Mutating an antibody Fv against a Roseomonas DUF5082 protein

The binder covered a mostly helical surface of a DUF5082 domain-containing protein from Roseomonas, together with a short stretch of loop. This surface mixed acidic and basic side chains with aliphatic and aromatic ones.

Target sequence: MDRQIIAARIAVRRQQIILIEDRLVSACERAAGHGRPGHRPPEDRSEWNRSTWGRYLREAAAQEQKLGPQLRRLHAEIAQLEHLSALPLAA

Starting antibody Fv: VH: EVQLQESGAELVRPGTSVKMSCKAAGYSFRLHFLGWVKQRPGHGLEWIGDILPLVDLINYNEKFKGKATLTADTSSSTAYMQLSSLTSEDSALYYCARTPIEDGGAYSYWGQGTLVTVSA VL: DIVMTQSPASLSASVGETVTITCRASENIDDELTWYQQKQGKSPQLLVYNADSLAEGVPSRFSGSGSGTQFSLKINSLQPEDFGSYYCQHNKYNSLTFGTGTKLEIK

Predicted starting complex, target first:
Amino acid sequence: MDRQIIAARIAVRRQQIILIEDRLVSACERAAGHGRPGHRPPEDRSEWNRSTWGRYLREAAAQEQKLGPQLRRLHAEIAQLEHLSALPLAA
Amino acid sequence: EVQLQESGAELVRPGTSVKMSCKAAGYSFRLHFLGWVKQRPGHGLEWIGDILPLVDLINYNEKFKGKATLTADTSSSTAYMQLSSLTSEDSALYYCARTPIEDGGAYSYWGQGTLVTVSA
Amino acid sequence: DIVMTQSPASLSASVGETVTITCRASENIDDELTWYQQKQGKSPQLLVYNADSLAEGVPSRFSGSGSGTQFSLKINSLQPEDFGSYYCQHNKYNSLTFGTGTKLEIK
């Protein structure tokens, strides 16, 4: 397989991953608005900490149950494509 | 599967700087904190700090402020740590690590470590 | 700053014995305590999180307990692969501190 084709397939999957991550971030913002009076969503990022971000991400994943499996699948497909690009070119 | 691959061993002179890398695969790099840990021979583990790449939110152990600088490049899924003004006290094994679970403190995934040797 | 002190610093034991390692926090950390095992020449590995929850794949002979400022890791019926170093860590707030470490050696 042409290495340029492999690179293009990886790039498409990275873009799909970004879109899914952005949906999870939007869900984190909703969870922050619902769960904590006075605690602001991700856009006021100077107040974020490890524990609250982790909680929002878990709540977002629970609300968007299909997104986790989709991310895992896309990461696995990229790993497989990266393995193919590391193989010697067919003679 | 989650993989953290660290850059190779460094032999450097006192008073210089070194920058090491931690390349992540198998998970959403920008959504999770990635931490750095120091281990000197015969000593325990010391937490240096962590970074959330989504927004470049960085936490440092106060002991390492001014010594360590954490950065991340989301386009390559790579975290970096630079150590400045090196002394023999900086000779150590440096790990990167990441938590996959609900709190940010349990490091389930570790790199193999980058050995830094500071020698005149 | 929260100081984490482990006891003992080193411990010799035989295969089949039961051992307990303790970790003391200088202030209340609720159940936000993690235990790691580090075998010689290897990266640390997660054993217990949230004081008493076993990580995936960890044998049931390991158990964590405690809350507040006093925590214990118990290893029942030691196996040859259990020898190495053990570290506790608090993960409260935006600060993390490792304990001083315990080296478990074969007698």
């Amino acid at each position: 397989m042409d290495r340029q084709i492999i690179a293009a397939r990886i790039a498409v999957r990275r873009q799909q991953i970004i879109l899914i991550e952005d949906r999870l971030v939007s869900a984190c913002e909703r969870a922050a608005g619902h769960g904590r009076p006075g605690h602001r969503p991700p856009e006021d990022r100077s107040e974020w900490n490890r524990s609250t971000w982790g909680r929002y991400l878990r709540e977002a994943a629970a609300q968007e149950q299909k997104l986790g499996p989709q991310l895992r699948r896309l990461h696995a497909e990229i790993a497989q494509l990266e393995h193919l690009s590391a193989l010697p070119l067919a003679a | 599967e989650v993989q953290l691959q660290e850059s190779g061993a460094e032999l450097v002179r006192p008073g210089t700087s070194v920058k090491m890398s931690c390349k992540a695969a198998g998970y959403s790099f920008r959504l999770h904190f990635l931490g750095w840990v120091k281990q000197r021979p015969g000593h325990g583990l010391e937490w240096i700090g962590d970074i959330l790449p989504l927004v470049d939110l960085i936490n440092y152990n106060e002991k390492f402020k001014g010594k360590a600088t954490l950065t991340a490049d989301t386009s390559s899924s790579t975290a970096y740590m630079q150590l400045s003004s090196l002394t023999s006290e900086d000779s150590a094994l440096y790990y990167c690590a990441r938590t996959p679970i609900e709190d940010g403190g349990a490091y389930s995934y570790w790199g193999q470590g980058t050995l830094v040797t500071v020698s005149a | 700053d929260i100081v984490m002190t482990q006891s003992p610093a080193s411990l010799s034991a035989s295969v089949g014995e039961t051992v307990t390692i303790t970790c003391r926090a200088s202030e209340n950390i609720d159940d936000e305590l993690t235990w790691y095992q580090q075998k010689q020449g290897k990266s640390p590995q997660l054993l217990v999180y949230n004081a008493d929850s076993l990580a995936e794949g960890v044998p049931s002979r390991f158990s964590g307990s405690g809350s507040g400022t006093q925590f214990s890791l118990k290893i029942n019926s030691l196996q040859p692969e259990d020898f190495g170093s053990y570290y506790c860590q608090h993960n409260k707030y935006n600060s993390l501190t490792f304990g001083t470490g315990t080296k478990l050696e074969i007698k």

All structures and outcomes here were computed, not measured. Binder residues carry the prefix H: (heavy chain) or L: (light chain), and residues without a prefix belong to the target. Numbering runs sequentially along each chain and follows no antibody scheme. Each variant was made from, and compared with, the best design so far, called the reference.

1. H:E102D shortened a CDR-H3 glutamate whose backbone hydrogen-bonded to R58. The mutation was predicted to be detrimental. The aspartate kept that bond and also rested against R58, so the contacts did not explain the loss. The starting design remained the reference.

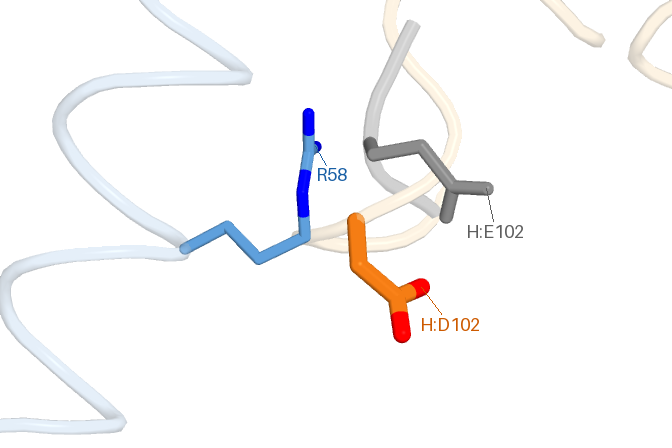
H:E102D beside R58, with the old side chain in gray, the new one in orange and the target in blue. In every panel, a dashed line is a polar contact in that particular model; the text follows the consensus of the predictions, so the two can differ.

2. H:H32M replaced a CDR-H1 histidine that only grazed target L57. The variant was expected to bind about as well as the reference, and was not kept. The methionine found no steady partner, which suggested that this side chain contributed little to the interface.

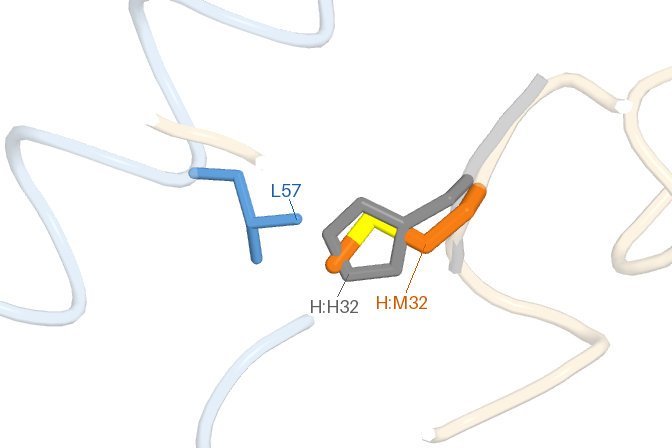
H:H32M and target L57.

3. H:D103E lengthened a CDR-H3 aspartate at the edge of contact with R58. This was expected to leave the strength of the complex about unchanged, and the reference stood. The glutamate was just as peripheral, so the same charge on a longer side chain probably offered nothing new.

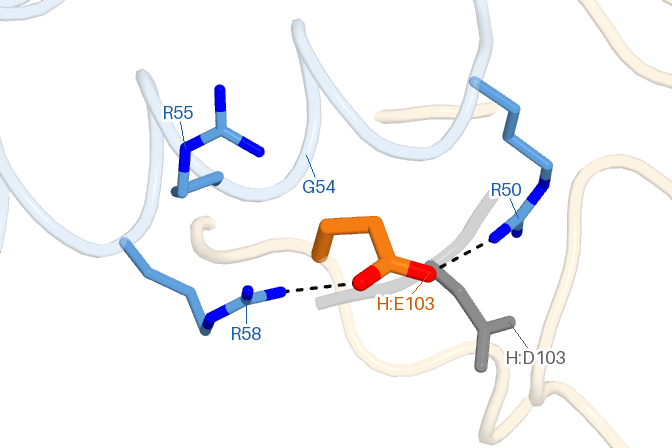
H:D103E with R50, G54, R55 and R58.

4. H:L54F and L:N94I came together. The CDR-H2 leucine had lain against V25 and W53, while the CDR-L3 asparagine had touched N49 and hydrogen-bonded with R50. The variant was predicted to bind less tightly than the reference and was dropped. In a shifted pose, H:F54 met Y56 instead, and L:I94 leaned on R50 with only the bond from its own backbone remaining. H:S28 also lost its contacts with E21 and its backbone bond to H75. Either the bulkier ring or the missing amide could have caused the shift.

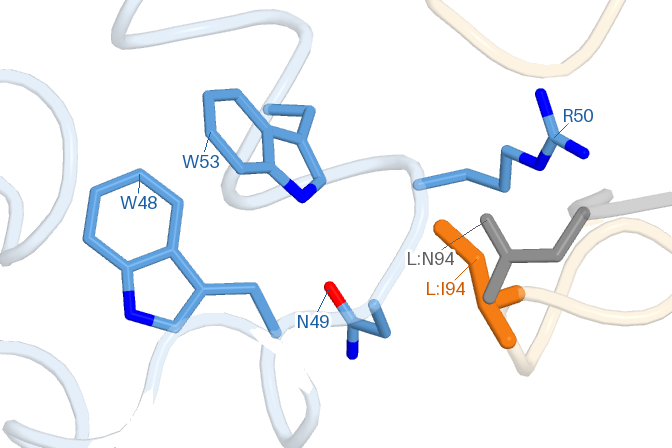
L:N94I with W48, N49, R50 and W53.

5. H:R30D reversed the charge of a CDR-H1 arginine that lay along E21 and formed salt bridges with E21 and D22. The predicted verdict was strongly detrimental, and the arginine stayed. The variant could not be placed reliably on the target. An aspartate facing two acids would probably replace attraction with repulsion.

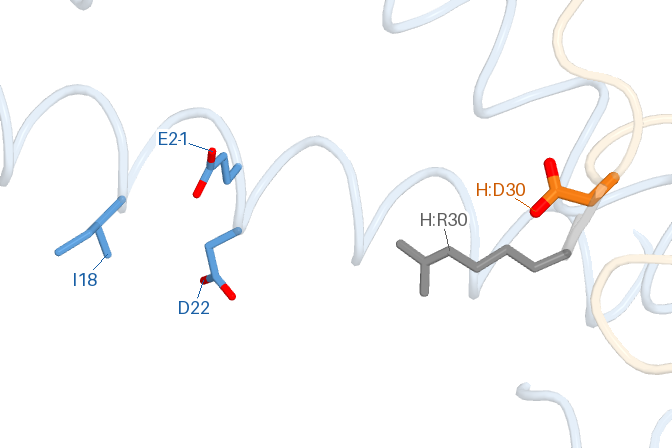
H:R30D with I18, E21 and D22.

6. H:N59D put a negative charge on a CDR-H2 residue that only brushed R50. The variant was expected to bind more tightly, and it became the reference. The aspartate still made little contact with R50. Elsewhere, H:L31 reached L24 and L:N94 gained a hydrogen bond to S51, while H:F33 lost touch with W53. Attraction to R50, which needs no close contact, may have helped, as may these small rearrangements.

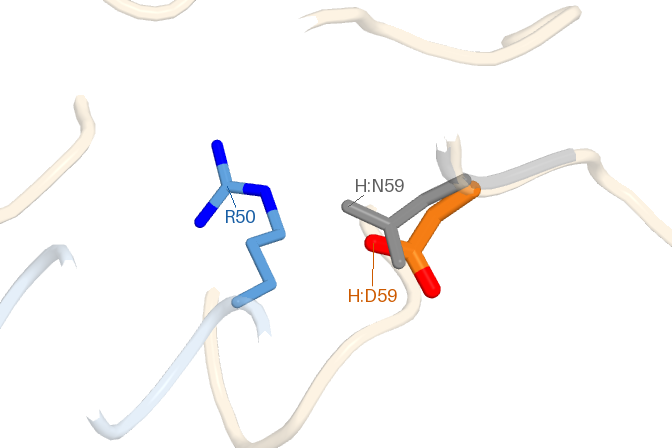
H:N59D near R50, with the old binder laid onto the new pose.

7. H:Y27N was paired with L:N94R. The CDR-H1 tyrosine had skimmed H75, whereas the light-chain asparagine had sat against N49 and R50, bonding to the backbone of R50 and S51 and to the S51 side chain. The pair was expected to weaken the complex and was discarded. H:N27 gained packing and a hydrogen bond with H75, but L:R94 only grazed E47, W48 and N49. H:L54 reached E21, while H:S28, H:L31 and H:F33 each lost packing. Losing the asparagine's bonds plausibly outweighed the gains, although the mutations were not separated.

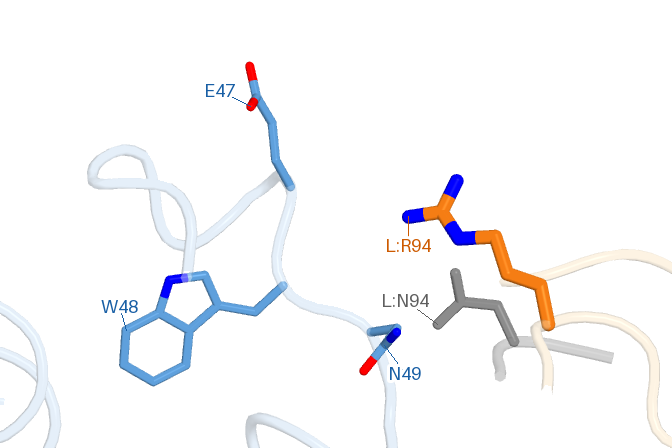
L:N94R with E47, W48 and N49, with the old binder laid onto the new pose.

8. H:L52F enlarged a CDR-H2 leucine that rested on target W53 and L57. In the model it made the binder bind better, and it was carried forward. The phenylalanine touched the same residues, and some contacts elsewhere were lost, including the bond from L:N94 to the S51 side chain. A broad aromatic ring may have covered this hydrophobic patch more fully, though the contacts alone did not show why it won.

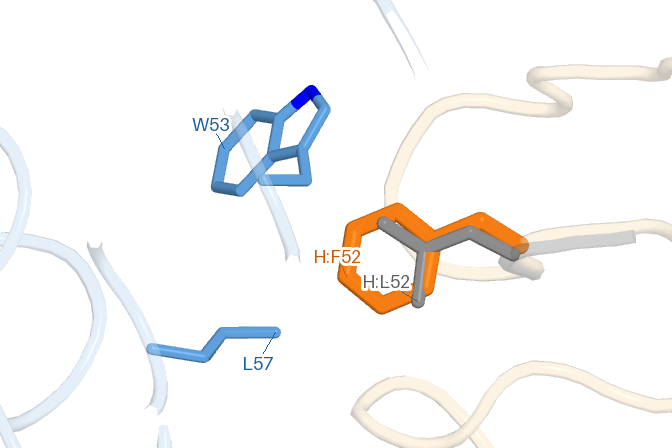
H:L52F against target W53 and L57.

9. H:L57N put an amide in place of a CDR-H2 leucine that lay against N49 and R50. It was computed to be strongly detrimental and was rejected. The asparagine bonded to the W48 backbone but gave up the leucine's packing. H:D50 and L:N94 also stopped packing against R50, as did H:L31 against L24. The new hydrogen bond was apparently a poor trade for a close fit around R50.

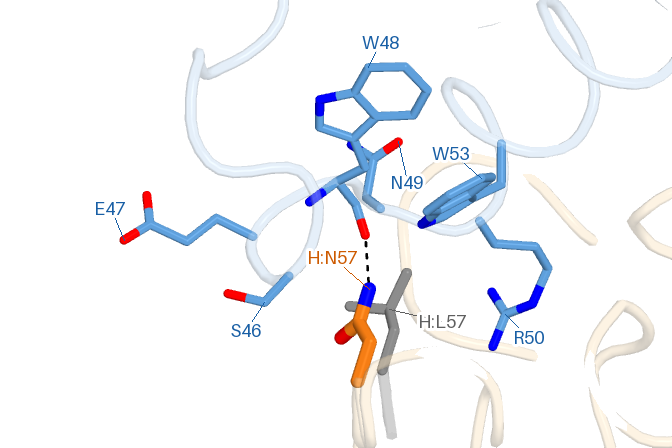
H:L57N with target residues S46 through R50 and W53.

10. H:D59K and L:Y93R added positive charge to both chains. The aspartate had lightly touched R50, and the CDR-L3 tyrosine had no lasting contact in the reference. The variant was predicted to bind far less tightly, so neither mutation was kept. No dependable pose emerged. Repulsion from R50 was a plausible cause, but it could not be assigned to either mutation alone.

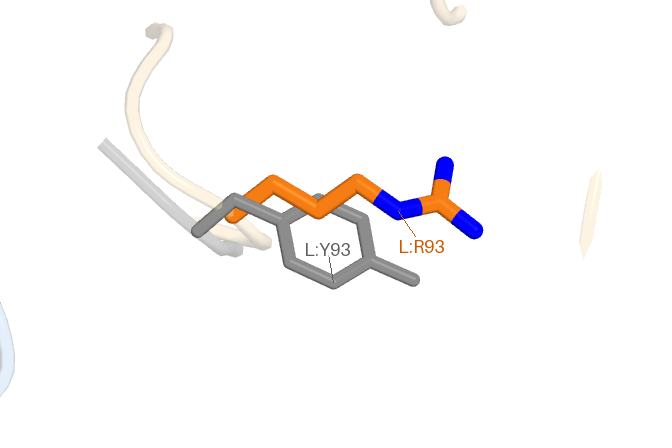
L:Y93R laid onto the earlier design's pose, with no target residue close enough to be drawn.

11. H:R30Y and H:F33T both altered CDR-H1. The arginine had bridged to E21 and D22 and bonded to the I18 backbone, and the phenylalanine had pressed on R50. Together they were expected to weaken the complex greatly, and the reference stood. The pose was too uncertain to show new contacts. Lost salt bridges, lost aromatic packing or both could have been responsible.

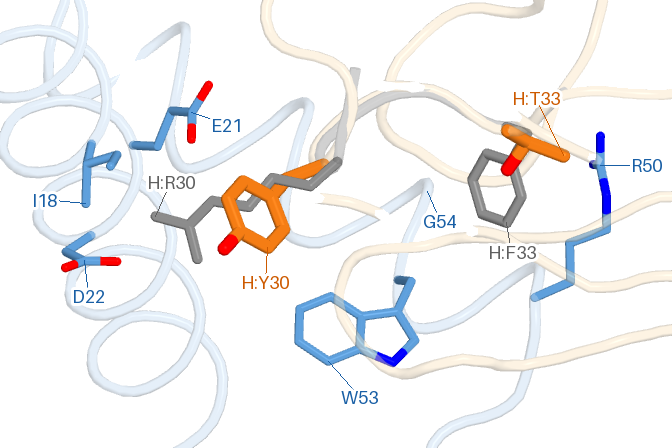
H:R30Y and H:F33T laid onto the earlier design's pose, with I18, E21, D22, R50, W53 and G54.

12. H:G26R was combined with H:E102D. The CDR-H1 glycine had scarcely reached H75, and the glutamate by now rested against R58. The pair made the binder bind better in the prediction, and both mutations entered the reference. H:R26 lay against A79, while H:D102 only brushed R58 and A61. L:N94 regained its bond to the S51 side chain, and H:I101 lost contact with target L57. Because H:E102D alone had hurt in variant 1, the added reach to A79 was the likelier benefit, but H:G26R was never tried alone.

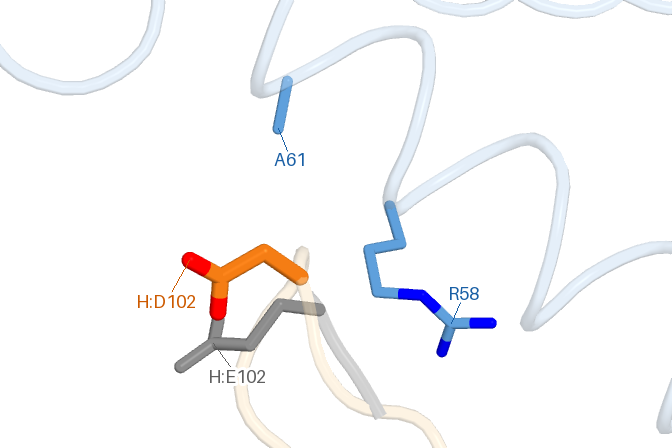
H:E102D with R58 and A61.

13. H:V55Y put a large ring where a CDR-H2 valine had sat on W53. The computed verdict was strongly detrimental, and the valine stayed. The tyrosine bonded to E29 and lay against W48, but the pose moved. H:D59 gained a salt bridge to R45 and H:D102 engaged R58, while H:L31, H:D50 and H:F52 lost their packing on target L24, R50 and L57, respectively. The ring was probably too large for the original fit, and its new contacts did not compensate.

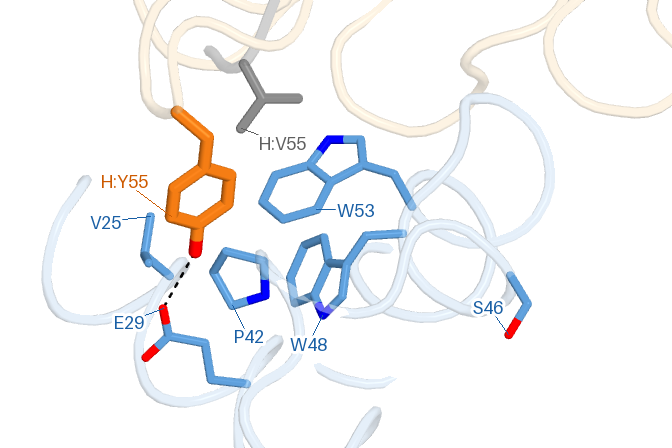
H:V55Y with V25, E29, P42, S46, W48 and W53.

14. H:D59Q removed the charge from an aspartate that now lay against R50. The variant was expected to bind about as well as the reference, which kept its aspartate. The glutamine rested on R50 too. Negative charge therefore seemed dispensable here, which cautioned against a purely electrostatic reading of variant 6.

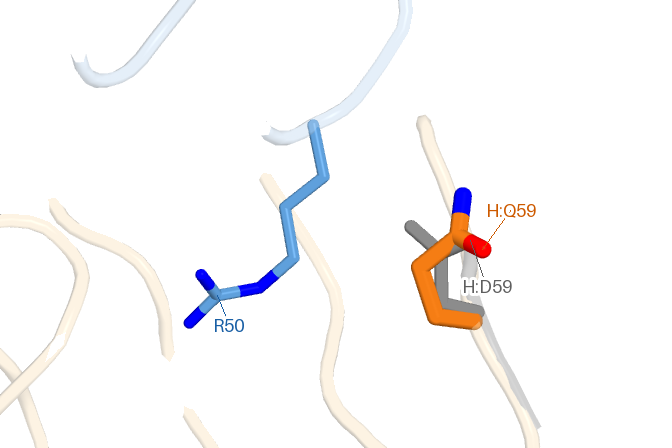
H:D59Q beside R50.

15. H:F52L restored the original leucine where phenylalanine covered target W53 and L57. This was expected to weaken the complex, so the ring was retained. The leucine touched the same partners, and H:L57 gained contact with W53. The result agreed with variant 8 and supported the idea that the ring filled this patch better.

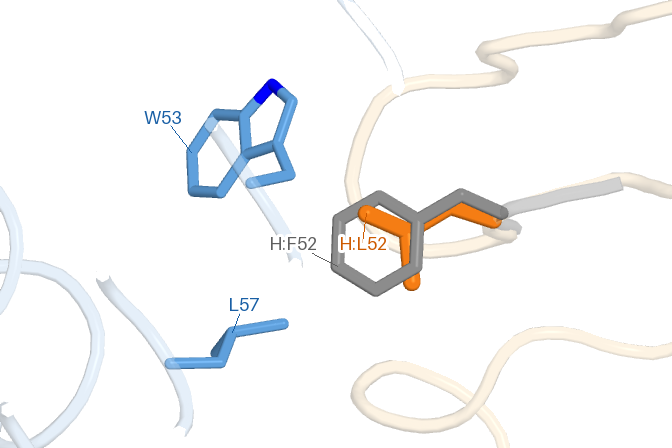
H:F52L against target W53 and L57.

16. H:R30Y, now alone, replaced the arginine that engaged E21, D22 and the I18 backbone. It made the binder bind far worse in the model and was not kept. No trustworthy pose was found, so this mutation could by itself have accounted for variant 11. With both a neutral ring and an acid failing here, the likely requirement was a long, positively charged side chain.

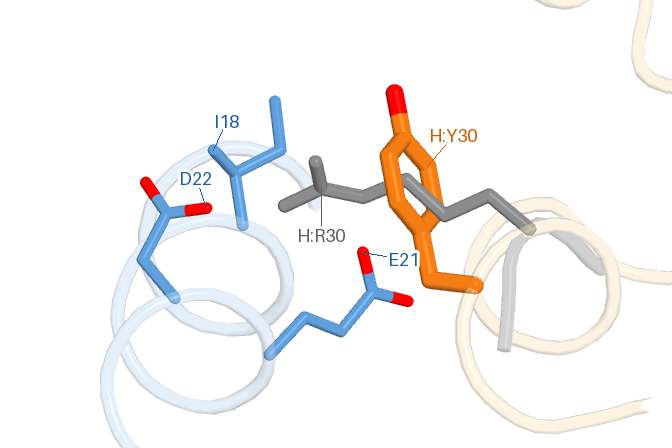
H:R30Y laid onto the earlier design's pose, with I18, E21 and D22.

The best design overall was variant 12, which carried H:G26R, H:L52F, H:N59D and H:E102D. It was predicted to bind far better than the starting design, and its interface was modelled with confidence.

Final sequence: VH: EVQLQESGAELVRPGTSVKMSCKAARYSFRLHFLGWVKQRPGHGLEWIGDIFPLVDLIDYNEKFKGKATLTADTSSSTAYMQLSSLTSEDSALYYCARTPIDDGGAYSYWGQGTLVTVSA VL: DIVMTQSPASLSASVGETVTITCRASENIDDELTWYQQKQGKSPQLLVYNADSLAEGVPSRFSGSGSGTQFSLKINSLQPEDFGSYYCQHNKYNSLTFGTGTKLEIK

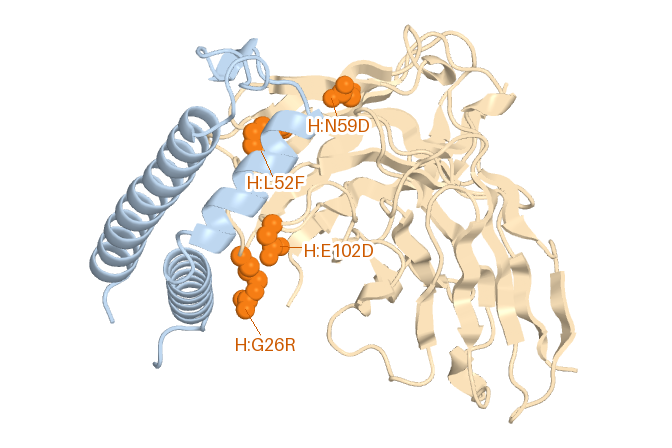
The whole final complex, with the target in pale blue, the binder in pale orange and the side chains that differ from the start as orange spheres.

The predictions favored a binder that met each part of this surface with matching chemistry. The acidic pair E21 and D22 called for H:R30, supported by the small polar H:S28 bonding to E21 and H75 and by H:L31 against E21 and L24. The hydrophobic patch of target V25, W53 and L57 was best served by aromatic H:F52 alongside aliphatic H:L54 and compact H:V55. R50 was surrounded by a salt bridge from H:D50, by packing from H:F33, H:L57 and L:L96, and by the amide of L:N94 bonding to its backbone and to S51. At the margins, H:D59 and H:Q59 served about equally, and H:R26 with H:D102 was favored as a pair.

The predictions argued against removing the charge of H:R30, putting a bulky ring in place of H:V55 or making H:L57 polar. Less certainly, since these changes came only in pairs, they also disfavored replacing L:N94 and adding positive charge at H:D59 and L:Y93. New hydrogen bonds did not pay when they came with a disrupted fit around R50.